# Fitting a nanobody to a homing endonuclease

A glutamate near the end of a helix marks this site, where the starting nanobody met both its charged side chain and its backbone. The target was a LAGLIDADG homing endonuclease domain protein from Sulfurihydrogenibium. All structures and binding effects here were computed rather than measured, and may be mistaken.

Target sequence: MEEKQALLFYTAGLFDSGGKISFRKDQRSKTSIYLHITLKAKSQDALKPIKETFGGSLRKNRKKVYLTLTHKKARDFLKTIKDYTVSSREEIENALKLFEVKFSNQFEKERRKKVLKDVVKEFKNTKVKHGRSSVRKFVEG

Starting nanobody: QVQLQESGGGLVQPGGSLRLSCAASGSISSIPILGWYRQPPGKQREWVATITSQGRTTYADSVKGRFAISRDNAKNTVYLQMNDLKPEDTAVYYCNAFQYGKDSWGQGTQVTVSS

Computed backbone of the complex, before any changes:
């Protein structure tokens, strides 16, 4: 119990300080998008316990280590940490709404486009509030 | 919300073994943290073991080396293999799933270790 809570607060704190949410084009489908999140840290040790709990891919460059989660793993991650975040809750909620539209969109292609457009506008408004621009990649890409 | 049902409890002599099972109503493959807890007579519920979606296991000191948690994602089932059982292991054992920031609990199964 204590270790679980400590991990969740640690993870949420790391996400609040520099986590990123974006939606990217699926290379296999021109009309499909997917949820993409990253966490960054100075060392693999900082990200290892998160990877061991939630999965994802570690990548590093000369200065930083990154943990990337996509698709349903990213959705599940965000749902799990949402209530432990301080500053990211609204951004996370909007990302989850957008994921849900995409996932539940078994309806007509045109209806999905309209609903997605509205949710993307709401997500952009959240990002402007927090001074982030990752939504621009999603909308334009 | 996942529903959990434990089974496999019973009466066993000291030194004996039991395997507890926890059947889930849906897929467990994406549940980040699954675990076992127990409530001894007259005491508060205490943590026993945890397994993550990636297979990492951790154990309370009192059961380390004697208990083994595992998961079978194809059967949506979590197991607790309990070996070298002691009277102190007598408790109601509960399966737990932690997903979306919330705990789900089973009904519990009684394990009694007595000669």
């Amino acid at each position: 119990m204590e270790e679980k809570q400590a991990l969740l607060f640690y993870t949420a704190g790391l996400f609040d300080s520099g986590g990123k949410i974006s939606f990217r084009k699926d290379q296999r489908s021109k009309t499909s998008i997917y949820l993409h999140i990253t966490l960054k840290a100075k060392s693999q040790d900082a990200l290892k316990p998160i990877k061991e709990t939630f999965g994802g891919s570690l990548r590093k460059n000369r200065k930083k280590v990154y943990l990337t989660l996509t698709h349903k793993k990213a959705r599940d991650f965000l749902k799990t940490i949402k209530d432990y975040t301080v500053s990211s809750r609204e951004e996370i909620e909007n990302a989850l709404k957008l994921f849900e539209v995409k996932f539940s969109n078994q309806f007509e292609k045109e209806r999905r486009k309209k609903v997605l457009k509205d949710v993307v506008k709401e997500f952009k408004n959240t990002k402007v509030k927090h001074g982030r621009s990752s939504v621009r990649k999603f909308v334009e890409g | 919300q996942v529903q959990l049902q434990e089974s496999g409890g019973g009466l066993v002599q000291p030194g004996g073994s039991l395997r507890l099972s926890c059947a889930a109503s849906g897929s467990i493959s994406s549940i980040p943290i699954l675990g076992w807890y127990r409530q001894p007579p007259g005491k508060q519920r205490e943590w026993v073991a945890t397994i993550t979606s990636q297979g990492r296991t951790t154990y309370a000191d009192s059961v380390k080396g004697r208990f083994a948690i595992s998961r079978d994602n194809a059967k949506n089932t979590v197991y607790l293999q309990m070996n070298d059982l002691k009277p102190e292991d007598t408790a109601v054992y509960y399966c737990n799933a932690f997903q979306y920031g919330k705990d789900s609990w089973g009904q519990g199964t009684q394990v009694t270790v007595s000669s």

Numbering is sequential along each chain, not by an antibody scheme. Substitutions were always in the nanobody, and each variant was built on and compared with the best design so far, called the reference.

1. Ile33 to Gln, Tyr100 to Lys and Gly101 to Asn came together. Ile33, in CDR1, had rested on target Lys4 and Thr53. In CDR3, Tyr100 had contacted target Asp76 and Lys79, and Gly101 had grazed the surface nearby. Predicted binding was far weaker, with no reliable placement of the nanobody. Lost nonpolar contact may have contributed.

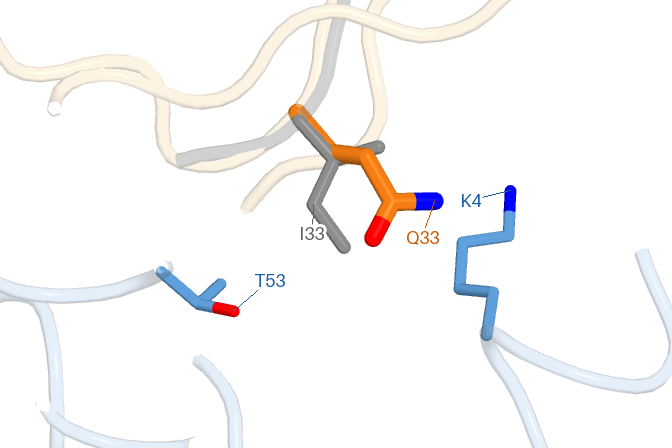
Ile33 to Gln, overlaid on the earlier pose by target Lys4 and Thr53, with the old side chain gray, the new one orange and target residues blue. Here and below, any dashes link polar atoms that lie close in one sampled model; the text follows the consensus of the predictions, so the two can differ.

2. Arg56 to Glu, Gln99 to Glu and Tyr100 to Leu followed. Arg56, in CDR2, had formed a salt bridge with target Glu52, and Tyr100 a hydrogen bond with target Asp76; Gln99 had no lasting partner. The calculation strongly disfavored this variant and left its position uncertain. Facing Glu52 with another negative charge was one plausible cause.

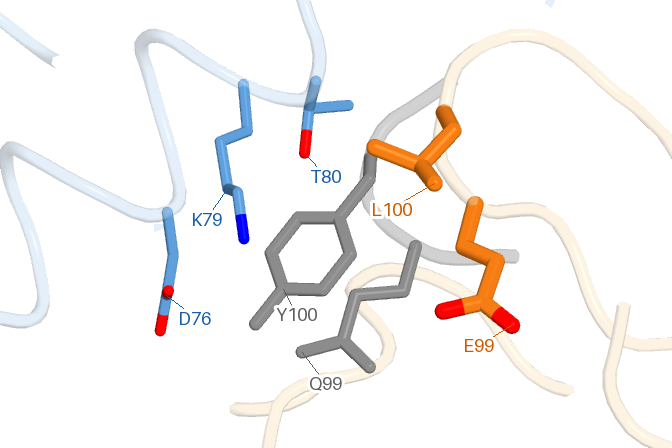
Tyr100 to Leu and Gln99 to Glu, with target Asp76, Lys79 and Thr80.

3. Ser30 to Leu changed a CDR1 residue that had only brushed target Asp76. Predicted binding was essentially unchanged, and the reference stayed. Leucine reached target Lys73, but a contact at the rim apparently added little.

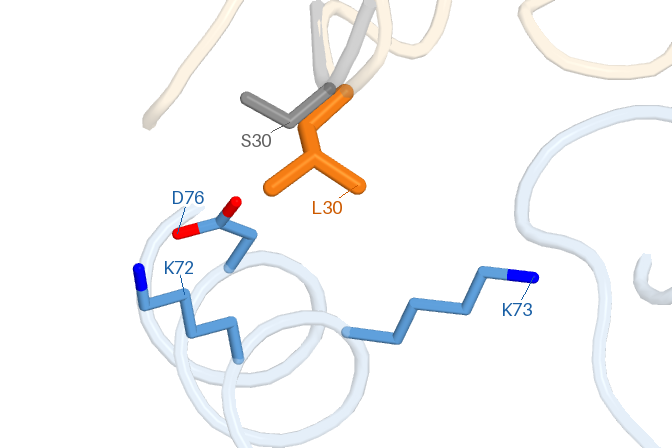
Ser30 to Leu, with target Lys72, Lys73 and Asp76.

4. Pro32 to Val, Arg56 to Asp and Thr58 to Ala were combined. Pro32 had leaned on target Phe54, Arg56 had paired with target Glu52, and Thr58 had skimmed target Glu3. Binding was predicted to be much weaker, and no dependable complex emerged. Charge repulsion was again a suspect, though not an isolated one.

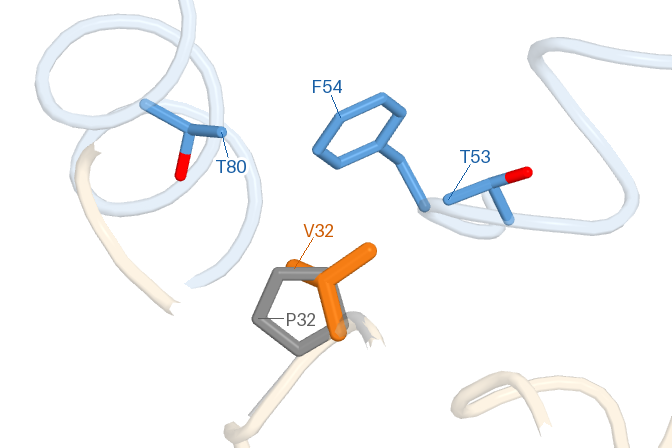
Pro32 to Val, overlaid on the earlier pose by target Thr53, Phe54 and Thr80.

5. Asp103 to Arg reversed the charge of a CDR3 residue salt-bridged to target Lys4. This substitution alone was heavily disfavored by the calculation. No trustworthy arrangement was found, probably because attraction to the lysine had become repulsion.

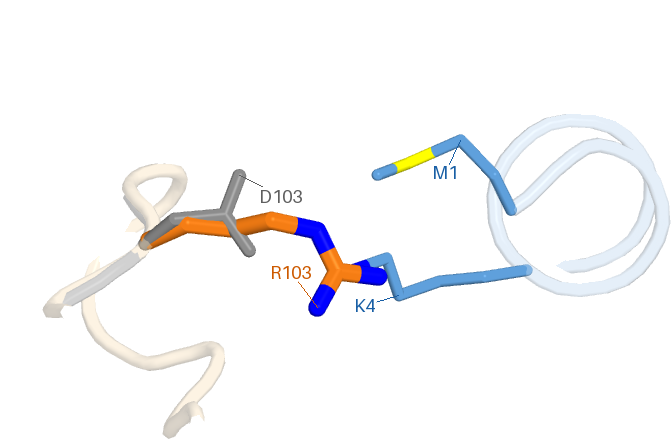
Asp103 to Arg, overlaid on the earlier pose by target Met1 and Lys4.

6. Ser30 to Arg, Ile33 to Val and Tyr100 to Trp altered a glancing contact with target Asp76, the packing on target Lys4 and Thr53, and the hydrogen bond to Asp76, respectively. Predicted binding fell sharply. Without a credible complex, the contacts could not show which substitution mattered.

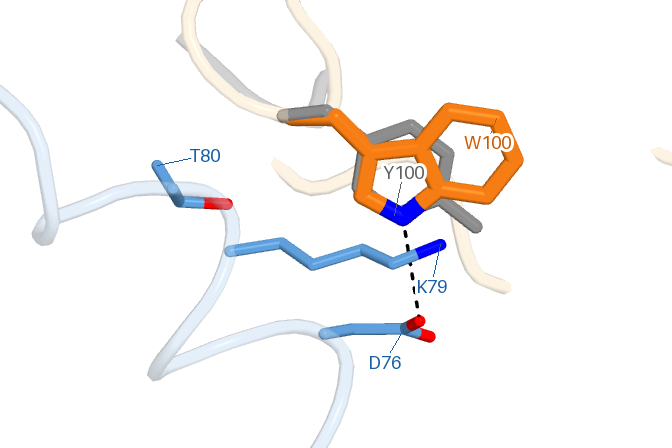
Tyr100 to Trp, with target Asp76, Lys79 and Thr80.

7. Gln54 to Tyr replaced a CDR2 residue lying against target Glu52, Phe54 and Gly55. Predicted binding was stronger, and this became the reference. Tyrosine kept those neighbors, added target Thr53, and hydrogen-bonded to target Lys73 and, backbone to backbone, to Glu52. Its broad ring and polar tip probably suited this helix end. Elsewhere, nanobody Ile33, Trp47 and Arg56 reached target Leu8, Glu3 and Pro49, respectively.

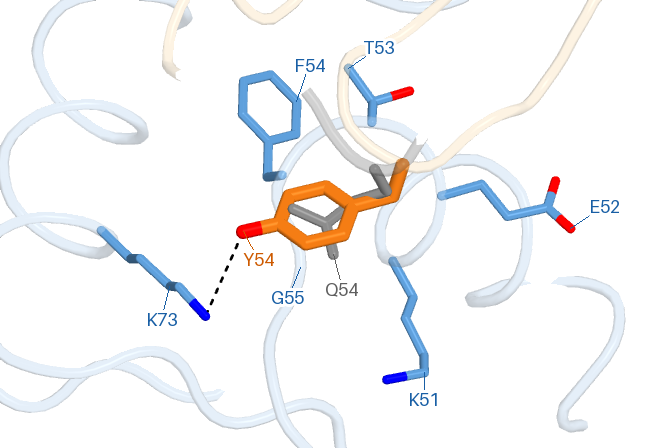
Gln54 to Tyr, with target Lys51 through Gly55 and Lys73.

8. Thr58 to Ser removed a methyl group from a CDR2 residue now resting on target Glu3. The calculation showed no real preference, so the reference kept threonine. Serine held the same contact, suggesting that the methyl was dispensable. Nanobody Trp47 gained target Glu2, while nanobody Asn96 lost a hydrogen bond to target Lys4.

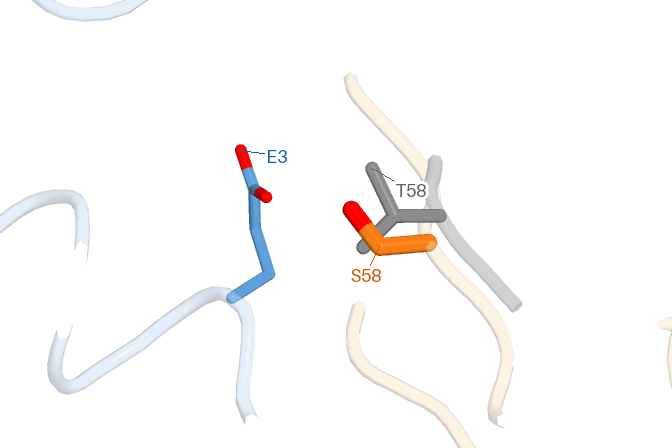
Thr58 to Ser, with target Glu3.

9. Ser53 to Glu, Arg56 to Tyr and Gly101 to Ile were next. Ser53 had hydrogen-bonded to the backbone of target Thr53, Arg56 had engaged target Pro49 and Glu52, and Gly101 had grazed target Lys79 and Thr80. Much weaker binding was predicted, with no settled placement. Removing a positive charge and adding a negative one near Glu52 may both have hurt.

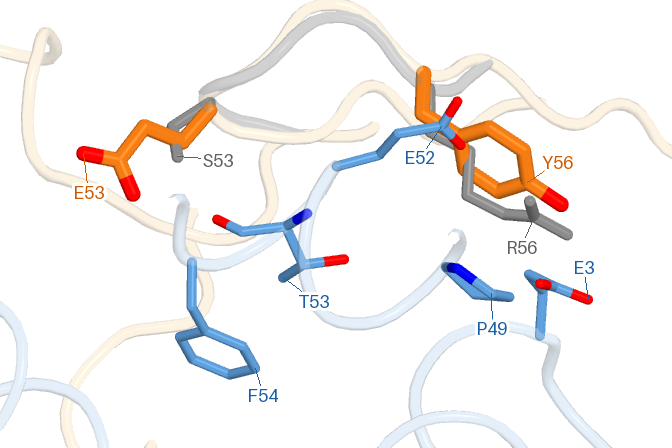
Arg56 to Tyr and Ser53 to Glu, overlaid on the earlier pose by target Glu3, Pro49, Glu52, Thr53 and Phe54.

10. Pro32 to Gly, Gly55 to Ala and Phe98 to Leu came as a set. Pro32 had met target Phe54, nanobody Gly55 had brushed target Glu52, and Phe98 in CDR3 had spanned target Lys4, Leu8, Thr80 and Tyr84. The calculation strongly disfavored the result. Leucine kept only Lys4, glycine lost Phe54, and alanine had no steady partner. Nanobody Tyr54 and Arg56 also lost contacts. Despite small gains in the framework, the smaller side chains probably left nonpolar surface uncovered.

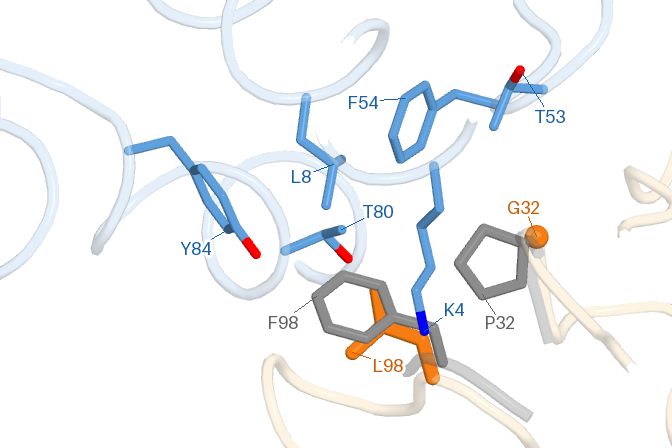
Phe98 to Leu and Pro32 to Gly, with target Lys4, Leu8, Thr53, Phe54, Thr80 and Tyr84.

11. Tyr54 to Pro replaced the ring that covered target Glu52 through Gly55 and bonded to target Lys73. Predicted binding weakened. The nanobody shifted, trading contacts elsewhere, and proline touched only Glu52 and Gly55. Both hydrogen bonds at this position vanished, plausibly because proline has neither a hydroxyl nor a backbone NH.

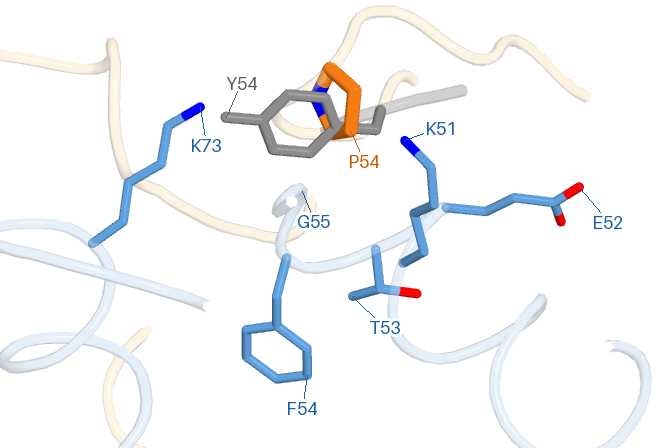
Tyr54 to Pro, with target Lys51 through Gly55 and Lys73.

12. Thr52 to Ala changed a CDR2 residue that had touched target Thr53 and hydrogen-bonded to the backbone of target Glu52. The calculation disfavored it. Alanine kept the packing but lost the bond, pointing to the hydroxyl as the useful part. Nanobody Ile33 and Asn96 also lost their holds on target Leu8 and Lys4, respectively.

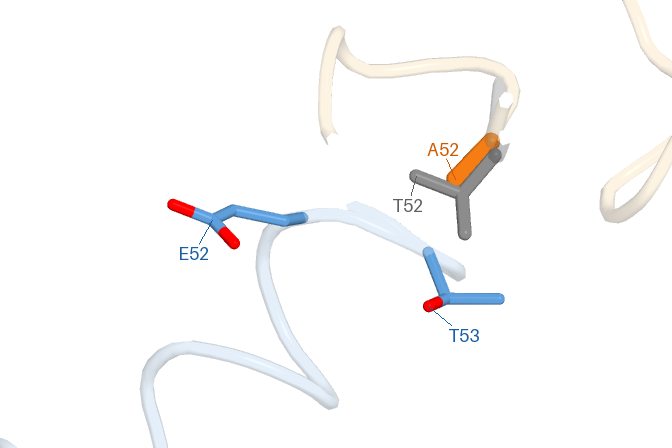
Thr52 to Ala, with target Glu52 and Thr53.

13. Pro32 to Thr, Arg56 to Gln and Tyr100 to His replaced the partners of target Phe54, of Pro49 and Glu52, and of Asp76 and Lys79, respectively. Predicted binding was far weaker, and the complex could not be modelled reliably. The missing salt bridge was one possible reason among several.

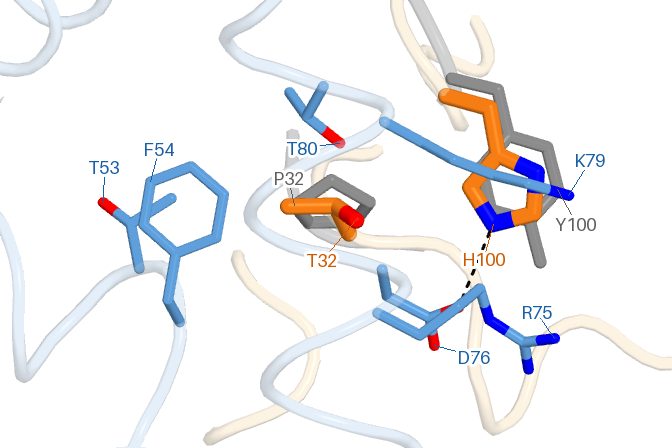
Tyr100 to His and Pro32 to Thr, with target Thr53, Phe54, Arg75, Asp76, Lys79 and Thr80.

14. Ser53 to Gly, Thr58 to Ser and Tyr100 to Asn were made together. Ser53 had bonded to the backbone of target Thr53, Thr58 had rested on target Glu3, and Tyr100 on target Asp76 and Lys79. Predicted binding was far stronger, and all three entered the new reference. Glycine only skimmed target Glu52 and Thr53, while serine kept Glu3. Asparagine stayed against Lys79, and its backbone hydrogen-bonded to target Thr80. Since Ser58 alone had been neutral, the gain probably involved Gly53, Asn100 or both, perhaps by allowing a closer fit.

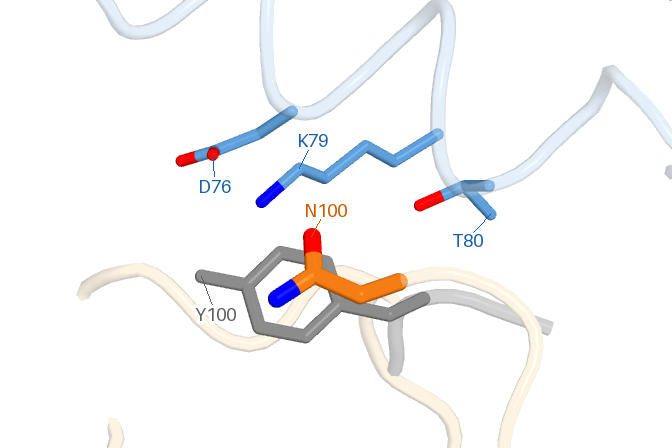
Tyr100 to Asn, with target Asp76, Lys79 and Thr80.

15. Gly53 to Thr added a branched side chain where glycine had lightly touched target Glu52 and Thr53. Binding was predicted to be weaker. The contacts were unchanged and did not explain this; the loop may have preferred glycine's backbone freedom.

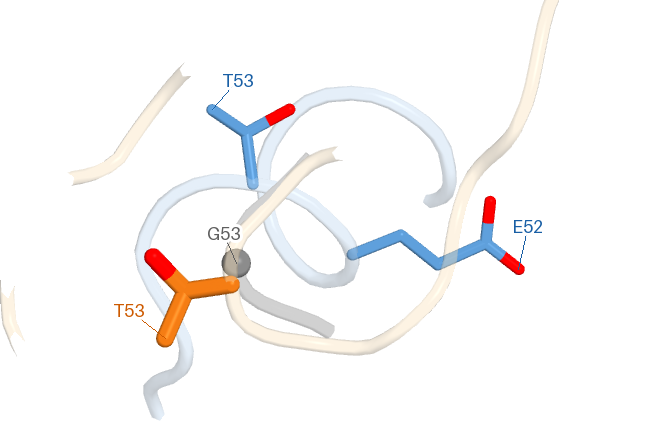
Gly53 to Thr, with target Glu52 and Thr53.

16. Ser58 to His enlarged the residue lying against target Glu3. This was disfavored by the calculation. Histidine still touched Glu3, but nanobody Arg56 lost its salt bridge to that glutamate, suggesting that the ring crowded the pair.

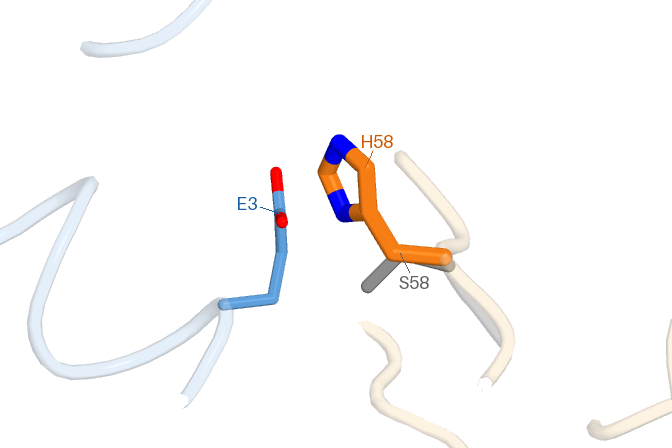
Ser58 to His, with target Glu3.

17. Asn100 to Pro replaced the residue that touched target Lys79 and bonded through its backbone to target Thr80. Predicted binding dropped steeply. Proline lay against both, but the hydrogen bond was gone, probably because its ring removes the backbone NH and constrains the loop.

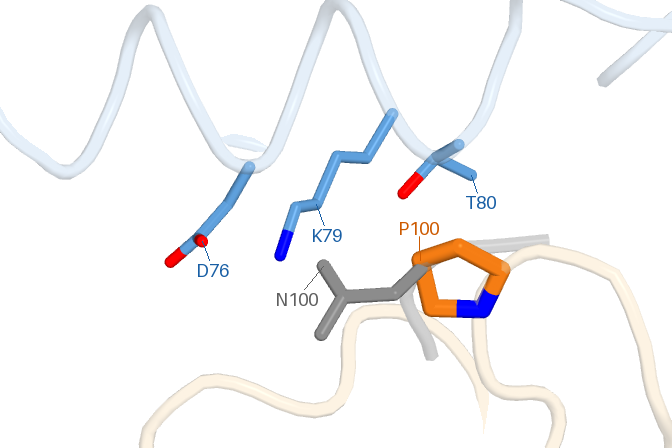
Asn100 to Pro, with target Asp76, Lys79 and Thr80.

Variant 14 was the best overall, carrying Ser53 to Gly, Gln54 to Tyr, Thr58 to Ser and Tyr100 to Asn. Its interface was modelled confidently, and its predicted binding was far stronger than that of the starting nanobody.

Final nanobody: QVQLQESGGGLVQPGGSLRLSCAASGSISSIPILGWYRQPPGKQREWVATITGYGRTSYADSVKGRFAISRDNAKNTVYLQMNDLKPEDTAVYYCNAFQNGKDSWGQGTQVTVSS

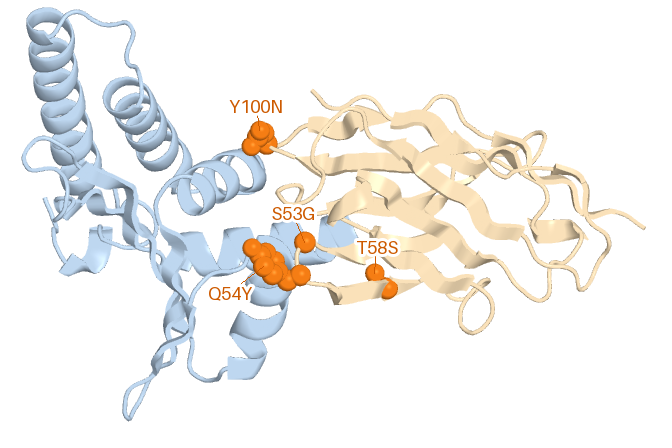
The final complex, with the target pale blue, the nanobody pale orange and side chains that differ from the start as orange spheres.

The predictions favored a binder that gripped the helix end around target Glu52, using a hydroxyl at nanobody position 52 and tyrosine at 54. They favored complementary charges, with nanobody Asp103 facing target Lys4 and Arg56 pairing with target Glu3 and Glu52. Nanobody Pro32, Ile33 and Phe98 supplied nonpolar cover over target Phe54, Thr53, Lys4 and Leu8, although these three, like Arg56, were only changed alongside other residues. Framework Tyr37 and Trp47 met the glutamates at the start of the target chain.

The calculation also favored glycine at nanobody position 53, a small residue at 58 and, in that combination, asparagine at 100 with its backbone bonded to target Thr80. The things it suggested avoiding were proline at 54 or 100, added bulk at 53 or 58, loss of the hydroxyl at 52, and like charges facing each other across the interface.